Designing a minibinder against the RNA polymerase omega subunit

The target is DNA-directed RNA polymerase subunit omega from Hydrogenovibrio crunogenus: MARVTVEDCLDQVENRFELVILSSKRARQLSNGAEPTLDWDKDKPTVMALRELAENTINKEVVMSDPDTPPFFG

The starting design is an 81-residue minibinder: SISYEELREIVEDVVRVAREGFDDAVVEMANIFRRAIRNRELPPDELRSYLLQHVEYLRAFGEDDPDVRRILSRAVRRLRQ

In silico complex, binder last:
């Protein structure tokens, strides 16, 4: 039905580019096994990340504090 | 340095990949960059920096589709110049 869109989230933030970067970083964390803060129905990690940030169930501090470097990068 | 015209070409590829290999949320994220480049909302180097970070995340957790991977890898190379 109605979904939270990127545009809905971005109309409420001062720096839309930062929101996109945070969403991308969070999506990678979720793909690597981080626990979501909302029920993970059928959403892809990218959609879940946007929902978490838009609903304020996770914040920038938590996203930035979690490492996202893959283990085998040299 | 990169030009707005080159950024526009790259972001059109990113929007296409988002539509073909990802989902509506990723398409909307790419459209933020497309609008920002069209409207010259930031200097080219700042747009490059944000877009590069985004495309690198998409490539890292993106699809197994080789066409998607190829397009994203090309975008990264062009943005890193």
């Amino acid at each position: 039905m109605a979904r939270v869109t990127v545009e809905d989230c971005l109309d409420q933030v001062e720096n839309r580019f930062e929101l996109v970067i945070l969403s991308s970083k969070r999506a990678r964390q979720l793909s690597n096994g981080a626990e979501p803060t909302l029920d993970w129905d059928k959403d892809k990690p990218t959609v879940m990340a946007l929902r978490e940030l838009a609903e304020n169930t996770i914040n920038k501090e938590v996203v930035m504090s979690d490492p996202d470097t893959p283990p085998f990068f040299g | 340095s990169i030009s707005y015209e080159e950024l526009r070409e790259i972001v059109e590829d990113v929007v296409r990949v988002a539509r073909e290999g990802f989902d509506d949320a990723v398409v909307e994220m790419a459209n933020i960059f497309r609008r920002a480049i069209r409207n010259r909302e930031l200097p080219p180097d700042e747009l490059r920096s944000y877009l590069l970070q985004h495309v690198e995340y998409l490539r890292a957790f993106g699809e197994d589709d080789p066409d998607v991977r190829r397009i994203l890898s090309r975008a990264v190379r062009r943005l890193r110049q």

The site is mostly helical. In the starting model, binder helices 2 and 3 cover a hydrophobic patch formed by target Phe17, Val20 and Ile21, and helix 3 continues over the more polar target residues Ser24, Lys25 and Arg28. All structures and effects on binding here are computed from structure predictions, not measured. Each trial mutates the binder, working from the best design so far, and is compared with that design.

1. What do A25S and R35E do in helix 2? Prediction: The pair is computed to be favorable, and both mutations carry forward. Binder Arg35 forms a salt bridge with target Glu7 but lies near the positive target Arg16. Glu35 makes no lasting contact, and Ser25, like alanine, only grazes the target. Relief of charge repulsion is plausible, though neither mutation is tested alone.

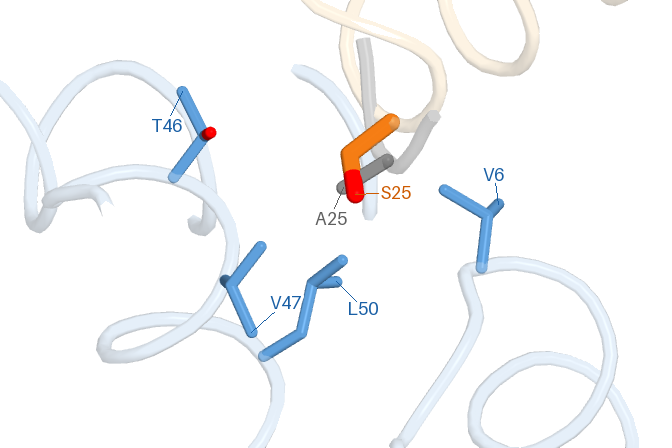
A25S is shown near target Val6, Thr46, Val47 and Leu50, with the old side chain gray, the new one orange and target residues blue. Here and below, any dashes link polar atoms that lie close in one sampled model; the description keeps to bonds found in a majority of the models.

2. What follows from I32N and F33V in helix 2? Prediction: Predicted binding is weaker, and the pair is dropped. Binder Ile32 and Phe33 both rest against target Phe17 and Val20. A polar group and a smaller side chain probably cover this patch poorly, but the variant cannot be placed reliably, so its contacts are unknown.

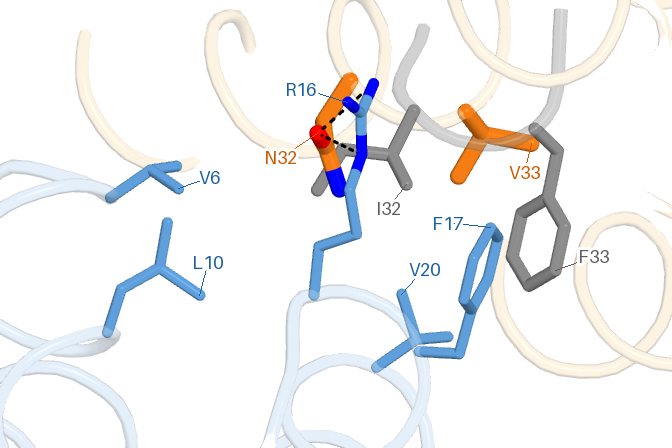
I32N and F33V are shown with target Arg16, Phe17 and Val20.

3. How does Y57N in helix 3 fare? Prediction: Predicted affinity increases greatly, and the mutation is kept. Binder Tyr57 lies against target Ser24, Lys25 and Arg28. Asparagine preserves that packing and adds hydrogen bonds to Ser24 and Arg28, while binder His54 also gains one to Ser24. A short amide that both donates and accepts hydrogen bonds seems to suit this polar stretch.

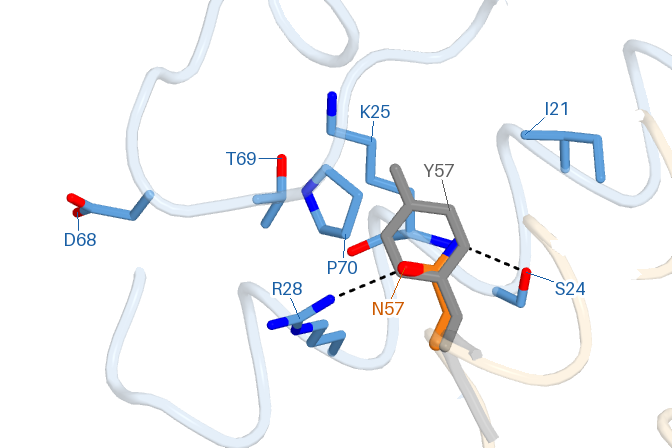
Y57N is shown with target Ser24, Lys25 and Arg28.

4. What about S25T in helix 2, H54F and A60G in helix 3, and G62A in the following loop? Prediction: Predicted binding is stronger, and all four carry forward. Binder Thr25 settles against target Thr46 and Leu50, which serine only brushes. Phe54 gives up histidine's hydrogen bond but stays against target Val20 and Ser24. Gly60 trades alanine's contact with target Arg28 for a backbone hydrogen bond to target Asn32, while position 62 remains off the interface. Binder Asn57 also gains a hydrogen bond to the backbone of target Ile21. No single mutation can take the credit.

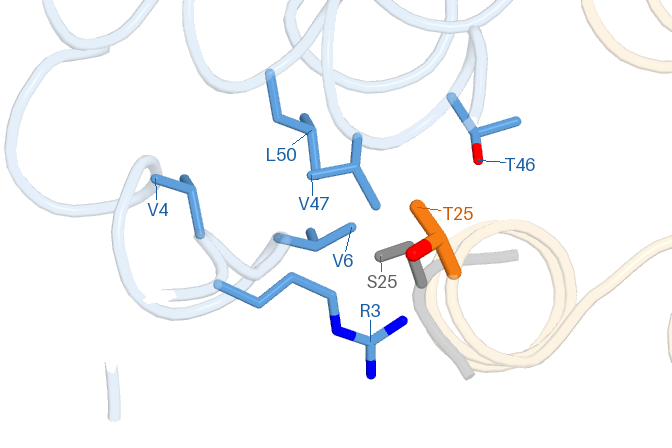
S25T is shown with target Val6, Thr46 and Leu50.

5. What happens with I32S in helix 2 and G60A in helix 3? Prediction: Predicted affinity decreases sharply, and neither is kept. Binder Ile32 touches target Val6, Arg16, Phe17 and Val20, and Gly60 bonds to target Asn32. The variant has no dependable placement. Since earlier designs dock with Ala60, the polar residue at 32 is the likelier cause, although it is not isolated.

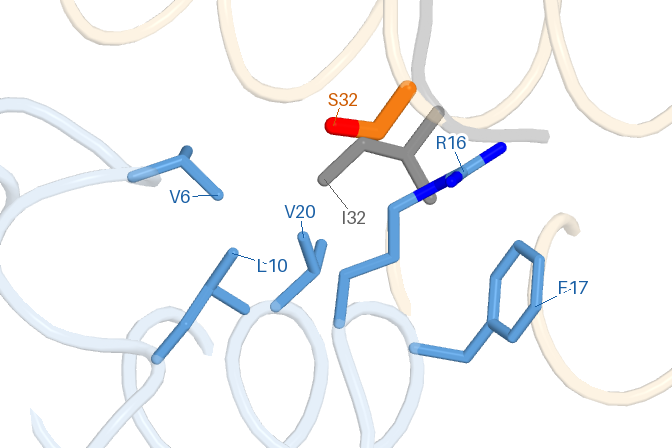
I32S is shown with target Val6, Arg16, Phe17 and Val20.

6. What comes of L42R, in the loop between helices 2 and 3, with E56D in helix 3? Prediction: Predicted binding is about the same, so the design stays as it is. Binder Arg42 leans on target Phe17 as leucine does, perhaps through its hydrocarbon stem. Asp56 loses the backbone hydrogen bond that Glu56 makes to target Arg28, with no evident net cost.

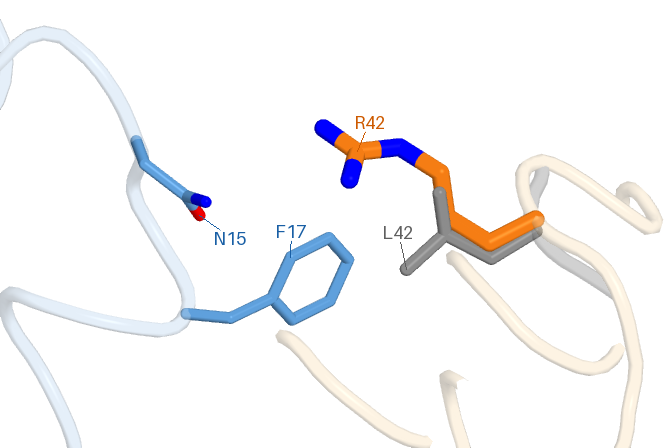
L42R is shown with target Asn15 and Phe17.

7. How do V26H and E28S in helix 2 combine with L42W and N57Y? Prediction: The set is computed to be unfavorable and is discarded. Binder His26 gains packing against target Thr46, and Trp42 adds target Asn15 to its contacts. However, Ser28 loses glutamate's hydrogen bond to the backbone of target Val6, and Tyr57 exchanges asparagine's bonds to target Ile21 and Ser24 for one to Thr46. The lost bonds may outweigh the added packing.

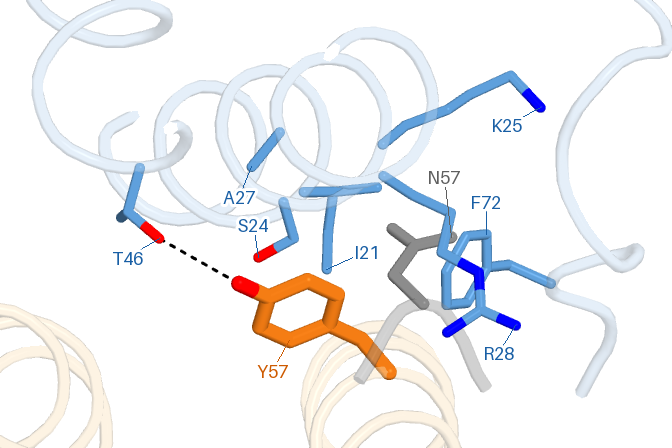
N57Y is shown with target Ile21, Ser24 and Thr46.

8. What is the effect of F33L with N57L? Prediction: Predicted binding is much weaker, and both are rejected. Binder Leu33 scarcely reaches target Phe17 and Val20, which the phenylalanine ring covers. Leu57 is close to asparagine in size and still meets target Ser24 and Lys25, but its side chain cannot form hydrogen bonds. Either loss could contribute.

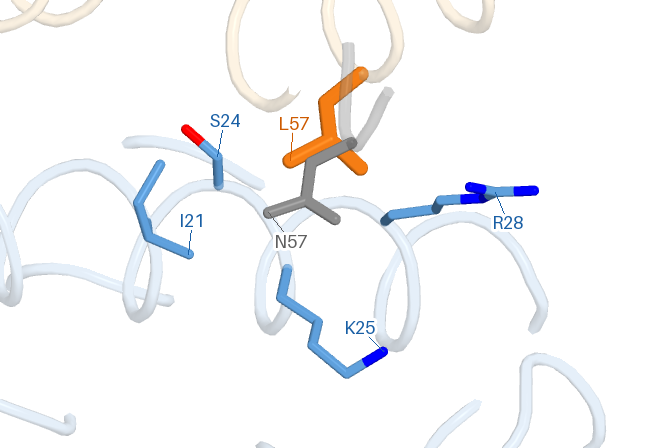
N57L is shown with target Ile21, Ser24, Lys25 and Arg28.

9. What does Y50L do in helix 3? Prediction: Predicted affinity is essentially unchanged, and tyrosine stays. Binder Leu50 loses the hydrogen bond to target Asn15 but maintains contact with target Phe17, suggesting that this bond contributes little.

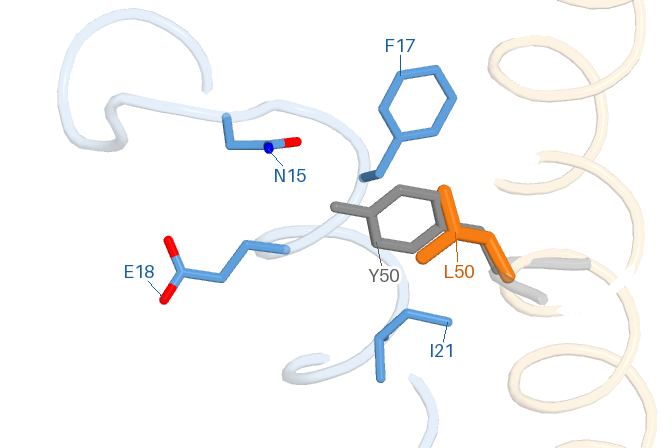
Y50L is shown with target Asn15, Phe17 and Ile21.

10. How about E41Q, in the loop after helix 2? Prediction: The mutation is computed to be neutral and is not adopted. The salt bridge from binder Glu41 to target Arg16 becomes a hydrogen bond from Gln41, so an uncharged polar partner appears sufficient.

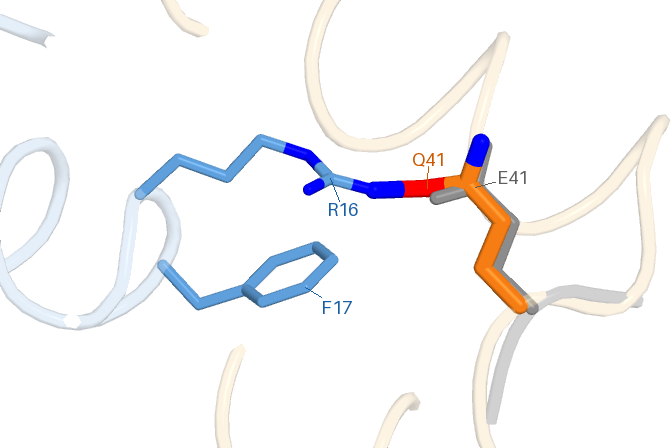
E41Q is shown with target Arg16 and Phe17.

11. What happens with Y50M? Prediction: Predicted binding holds level, and Tyr50 remains. Binder Met50 lies against target Phe17 and Ile21 without tyrosine's bond to target Asn15. Together with the leucine result, this suggests that several hydrophobic shapes can serve here.

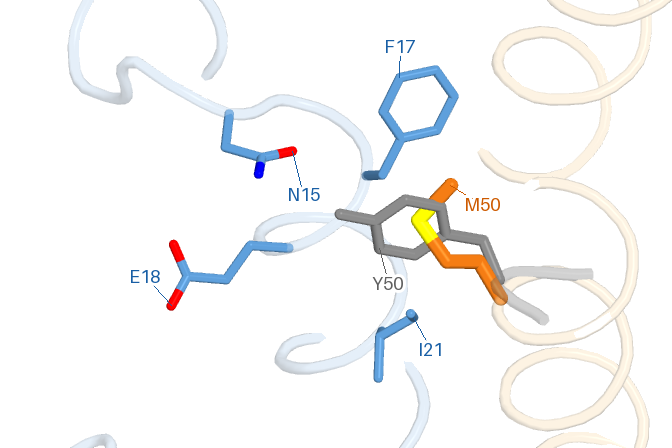
Y50M is shown with target Asn15, Phe17 and Ile21.

12. What does F61L do at the end of helix 3? Prediction: Predicted affinity decreases, so phenylalanine is retained. Binder Phe61 spans target Ala27, Arg28, Ser31 and Thr46, whereas leucine reaches only Ala27 and Arg28. Binder Asp23 also loses its packing and hydrogen bond with target Thr46. Leucine may be too short to fill this space.

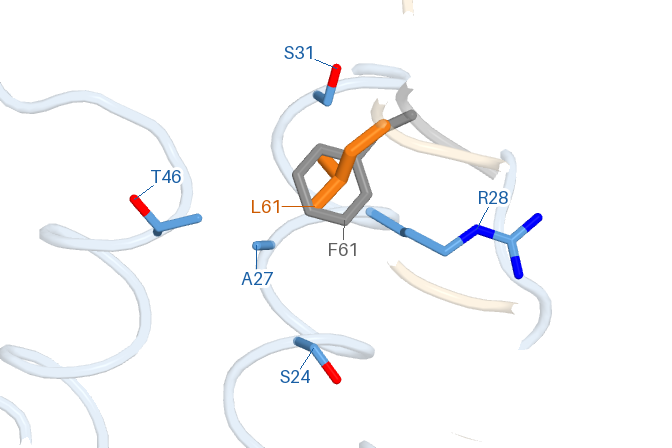
F61L is shown with target Ala27, Arg28, Ser31 and Thr46.

13. How does N57Y fare alone? Prediction: It is computed to be strongly unfavorable, and asparagine stays. Binder Tyr57 rests on target Ser24, Lys25 and Arg28 but lacks asparagine's hydrogen bonds to Ser24 and the Ile21 backbone. Binder Asp23 and Thr25 also lose contact with target Thr46, so the bulky ring may shift the fit. The milder loss in trial 7 suggests that the accompanying mutations there partly compensate.

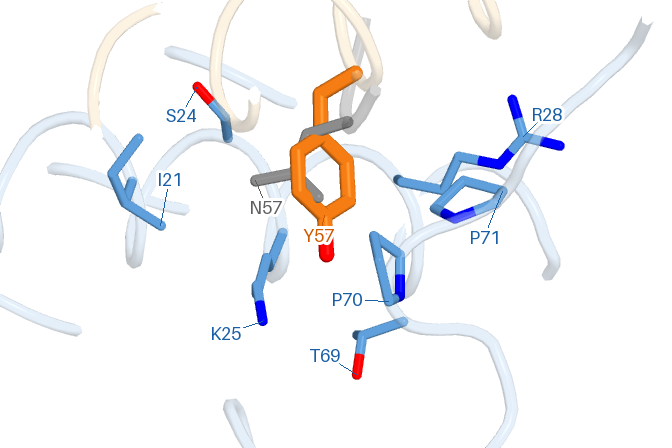
N57Y is shown with target Ile21, Ser24, Lys25 and Arg28.

14. What results from E5R in helix 1 together with T25V, E28M and F61L? Prediction: Predicted binding is weaker, and none is kept. Binder position 5 has no stable target contact either way, and Val25 preserves threonine's packing. Met28 loses the hydrogen bond to the backbone of target Val6, and Leu61 again misses target Ser31 and Thr46. F61L alone gives a similar outcome and could account for this one.

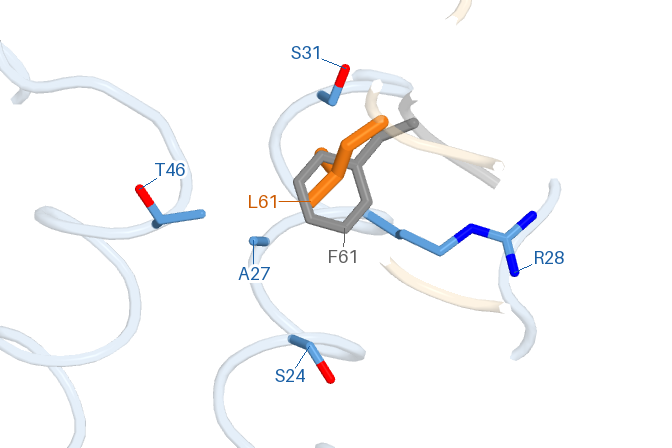
F61L is shown with target Ser24, Ala27, Arg28, Ser31 and Thr46.

15. What about M29R and F33K in helix 2 with Y50F and Q53Y in helix 3? Prediction: Predicted affinity decreases greatly, and the set is dropped. In the best design so far, Met29 contacts target Val20 and Ser23, Phe33 and Tyr50 meet target Phe17, and Gln53 touches target Ile21. The variant's position on the target is uncertain. Burying positive charges on the hydrophobic patch is probably costly, though the mutations cannot be separated.

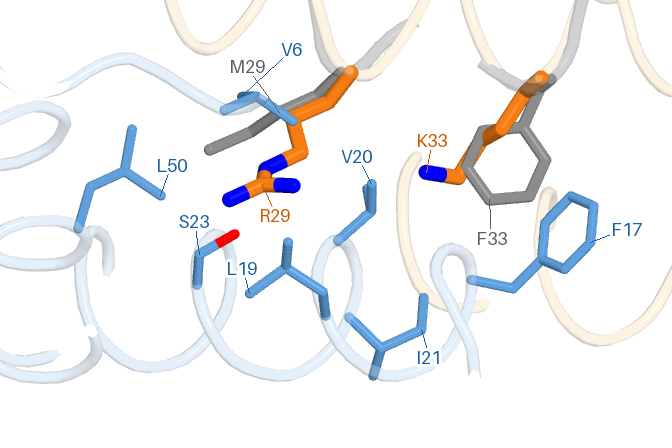
M29R and F33K are overlaid on the earlier design's pose, near target Phe17, Val20 and Ser23.

16. What do D23N, in the loop before helix 2, and G60D do together? Prediction: Predicted binding is far weaker, and neither carries forward. Binder Asp23 touches target Lys44 and hydrogen bonds to target Thr46, while Asn23 only skims them. Asp60 gains a salt bridge with target Arg28 but loses glycine's backbone bond to target Asn32, and binder Asn57 loses its bond to target Ile21. The new charge pair apparently cannot make up for these losses.

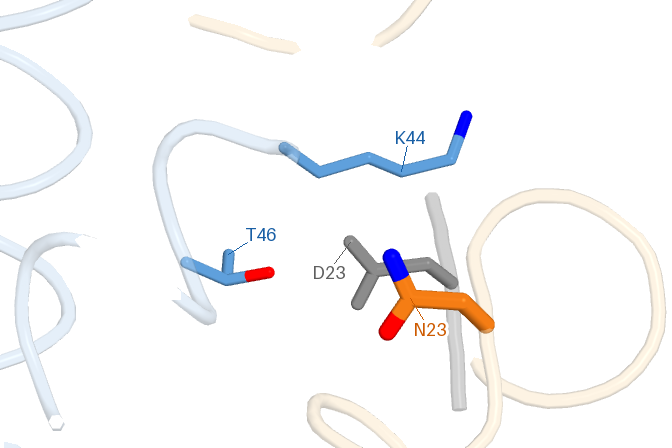
D23N is shown with target Lys44 and Thr46.

17. What is the effect of L47Q in helix 3? Prediction: Predicted affinity stays about the same, and leucine is retained. Binder Leu47 sits against target Phe17, which glutamine hardly reaches. That contact may be dispensable because several other binder residues surround the same ring.

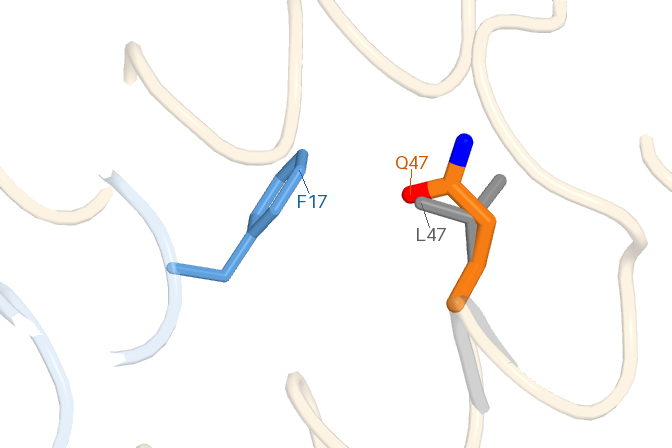
L47Q is shown with target Phe17.

18. How does F61M fare? Prediction: It is computed to be neutral, so Phe61 stays. Binder Met61 loses the ring's contact with target Thr46 but still covers target Ala27, Arg28 and Ser31. Unlike leucine, it preserves both the Ser31 contact and binder Asp23's hydrogen bond to Thr46, which may explain why the longer side chain is tolerated.

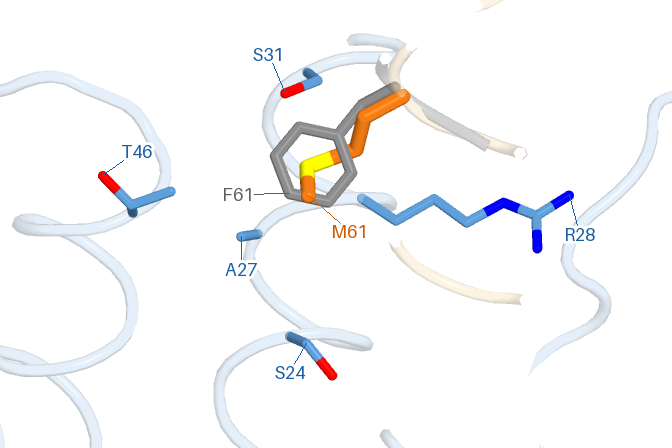
F61M is shown with target Ala27, Arg28, Ser31 and Thr46.

19. What follows from T25W, E28L, N57E and F61Q? Prediction: The combination is computed to be highly unfavorable and is discarded. Binder Trp25 reaches target Val4 and Thr5 but leaves Thr46, and Leu28 loses the hydrogen bond to target Val6. Glu57 replaces asparagine's hydrogen bonds with salt bridges to target Lys25 and Arg28, while polar Gln61 makes only glancing contact with the surface phenylalanine covers. The blame cannot be assigned to one mutation, but added salt bridges again fail to rescue a variant.

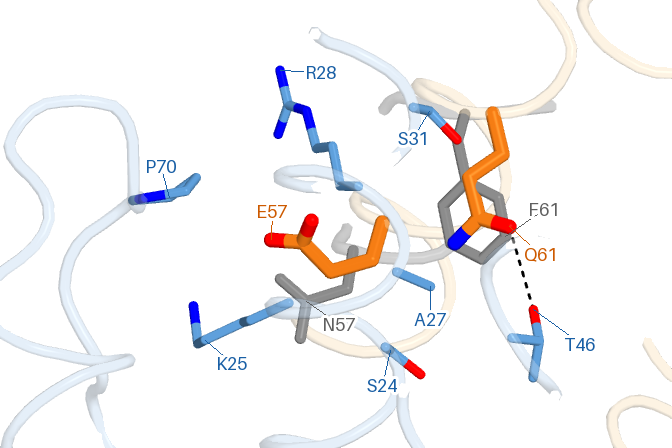
N57E and F61Q are shown with target Ser24, Lys25, Ala27 and Arg28.

The best design overall comes from trial 4. It carries A25T, R35E, H54F, Y57N, A60G and G62A relative to the start, with much stronger predicted binding and a confidently modelled interface.

Its sequence is: SISYEELREIVEDVVRVAREGFDDTVVEMANIFREAIRNRELPPDELRSYLLQFVENLRGFAEDDPDVRRILSRAVRRLRQ

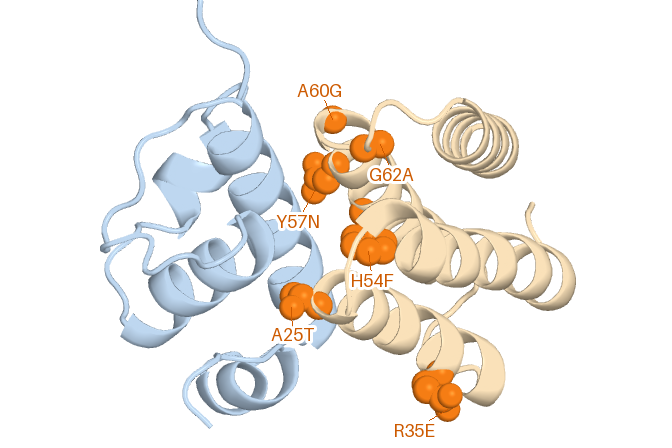
The final complex is shown with the target pale blue, the binder pale orange and side chains that differ from the start as orange spheres.

What does this target want from a binder? The predictions favor a hydrophobic center over target Phe17 and Val20, supplied by binder Met29, Ile32, Phe33 and Phe54. Every variant with a smaller, polar or charged replacement at 29, 32 or 33 has weaker predicted binding, though each carries more than one mutation. The clearest single preference is asparagine at binder position 57, hydrogen bonding to target Ser24 and the Ile21 backbone. Tyrosine is strongly disfavored there, as are the combinations containing leucine or glutamate. Binder position 61 favors a hydrophobic side chain long enough to reach target Ser31, meaning phenylalanine or methionine over leucine.

Around that center, grouped mutations give less direct support for keeping binder Asp23, Thr25, Glu28 and Gly60, and for avoiding a positive charge at 35 near target Arg16. Binder positions 41, 42, 47, 50 and 56 each tolerate some substitution. Overall, the predictions favor preserving hydrophobic coverage and the hydrogen bonds of Asn57 over trading them for extra bulk or new salt bridges.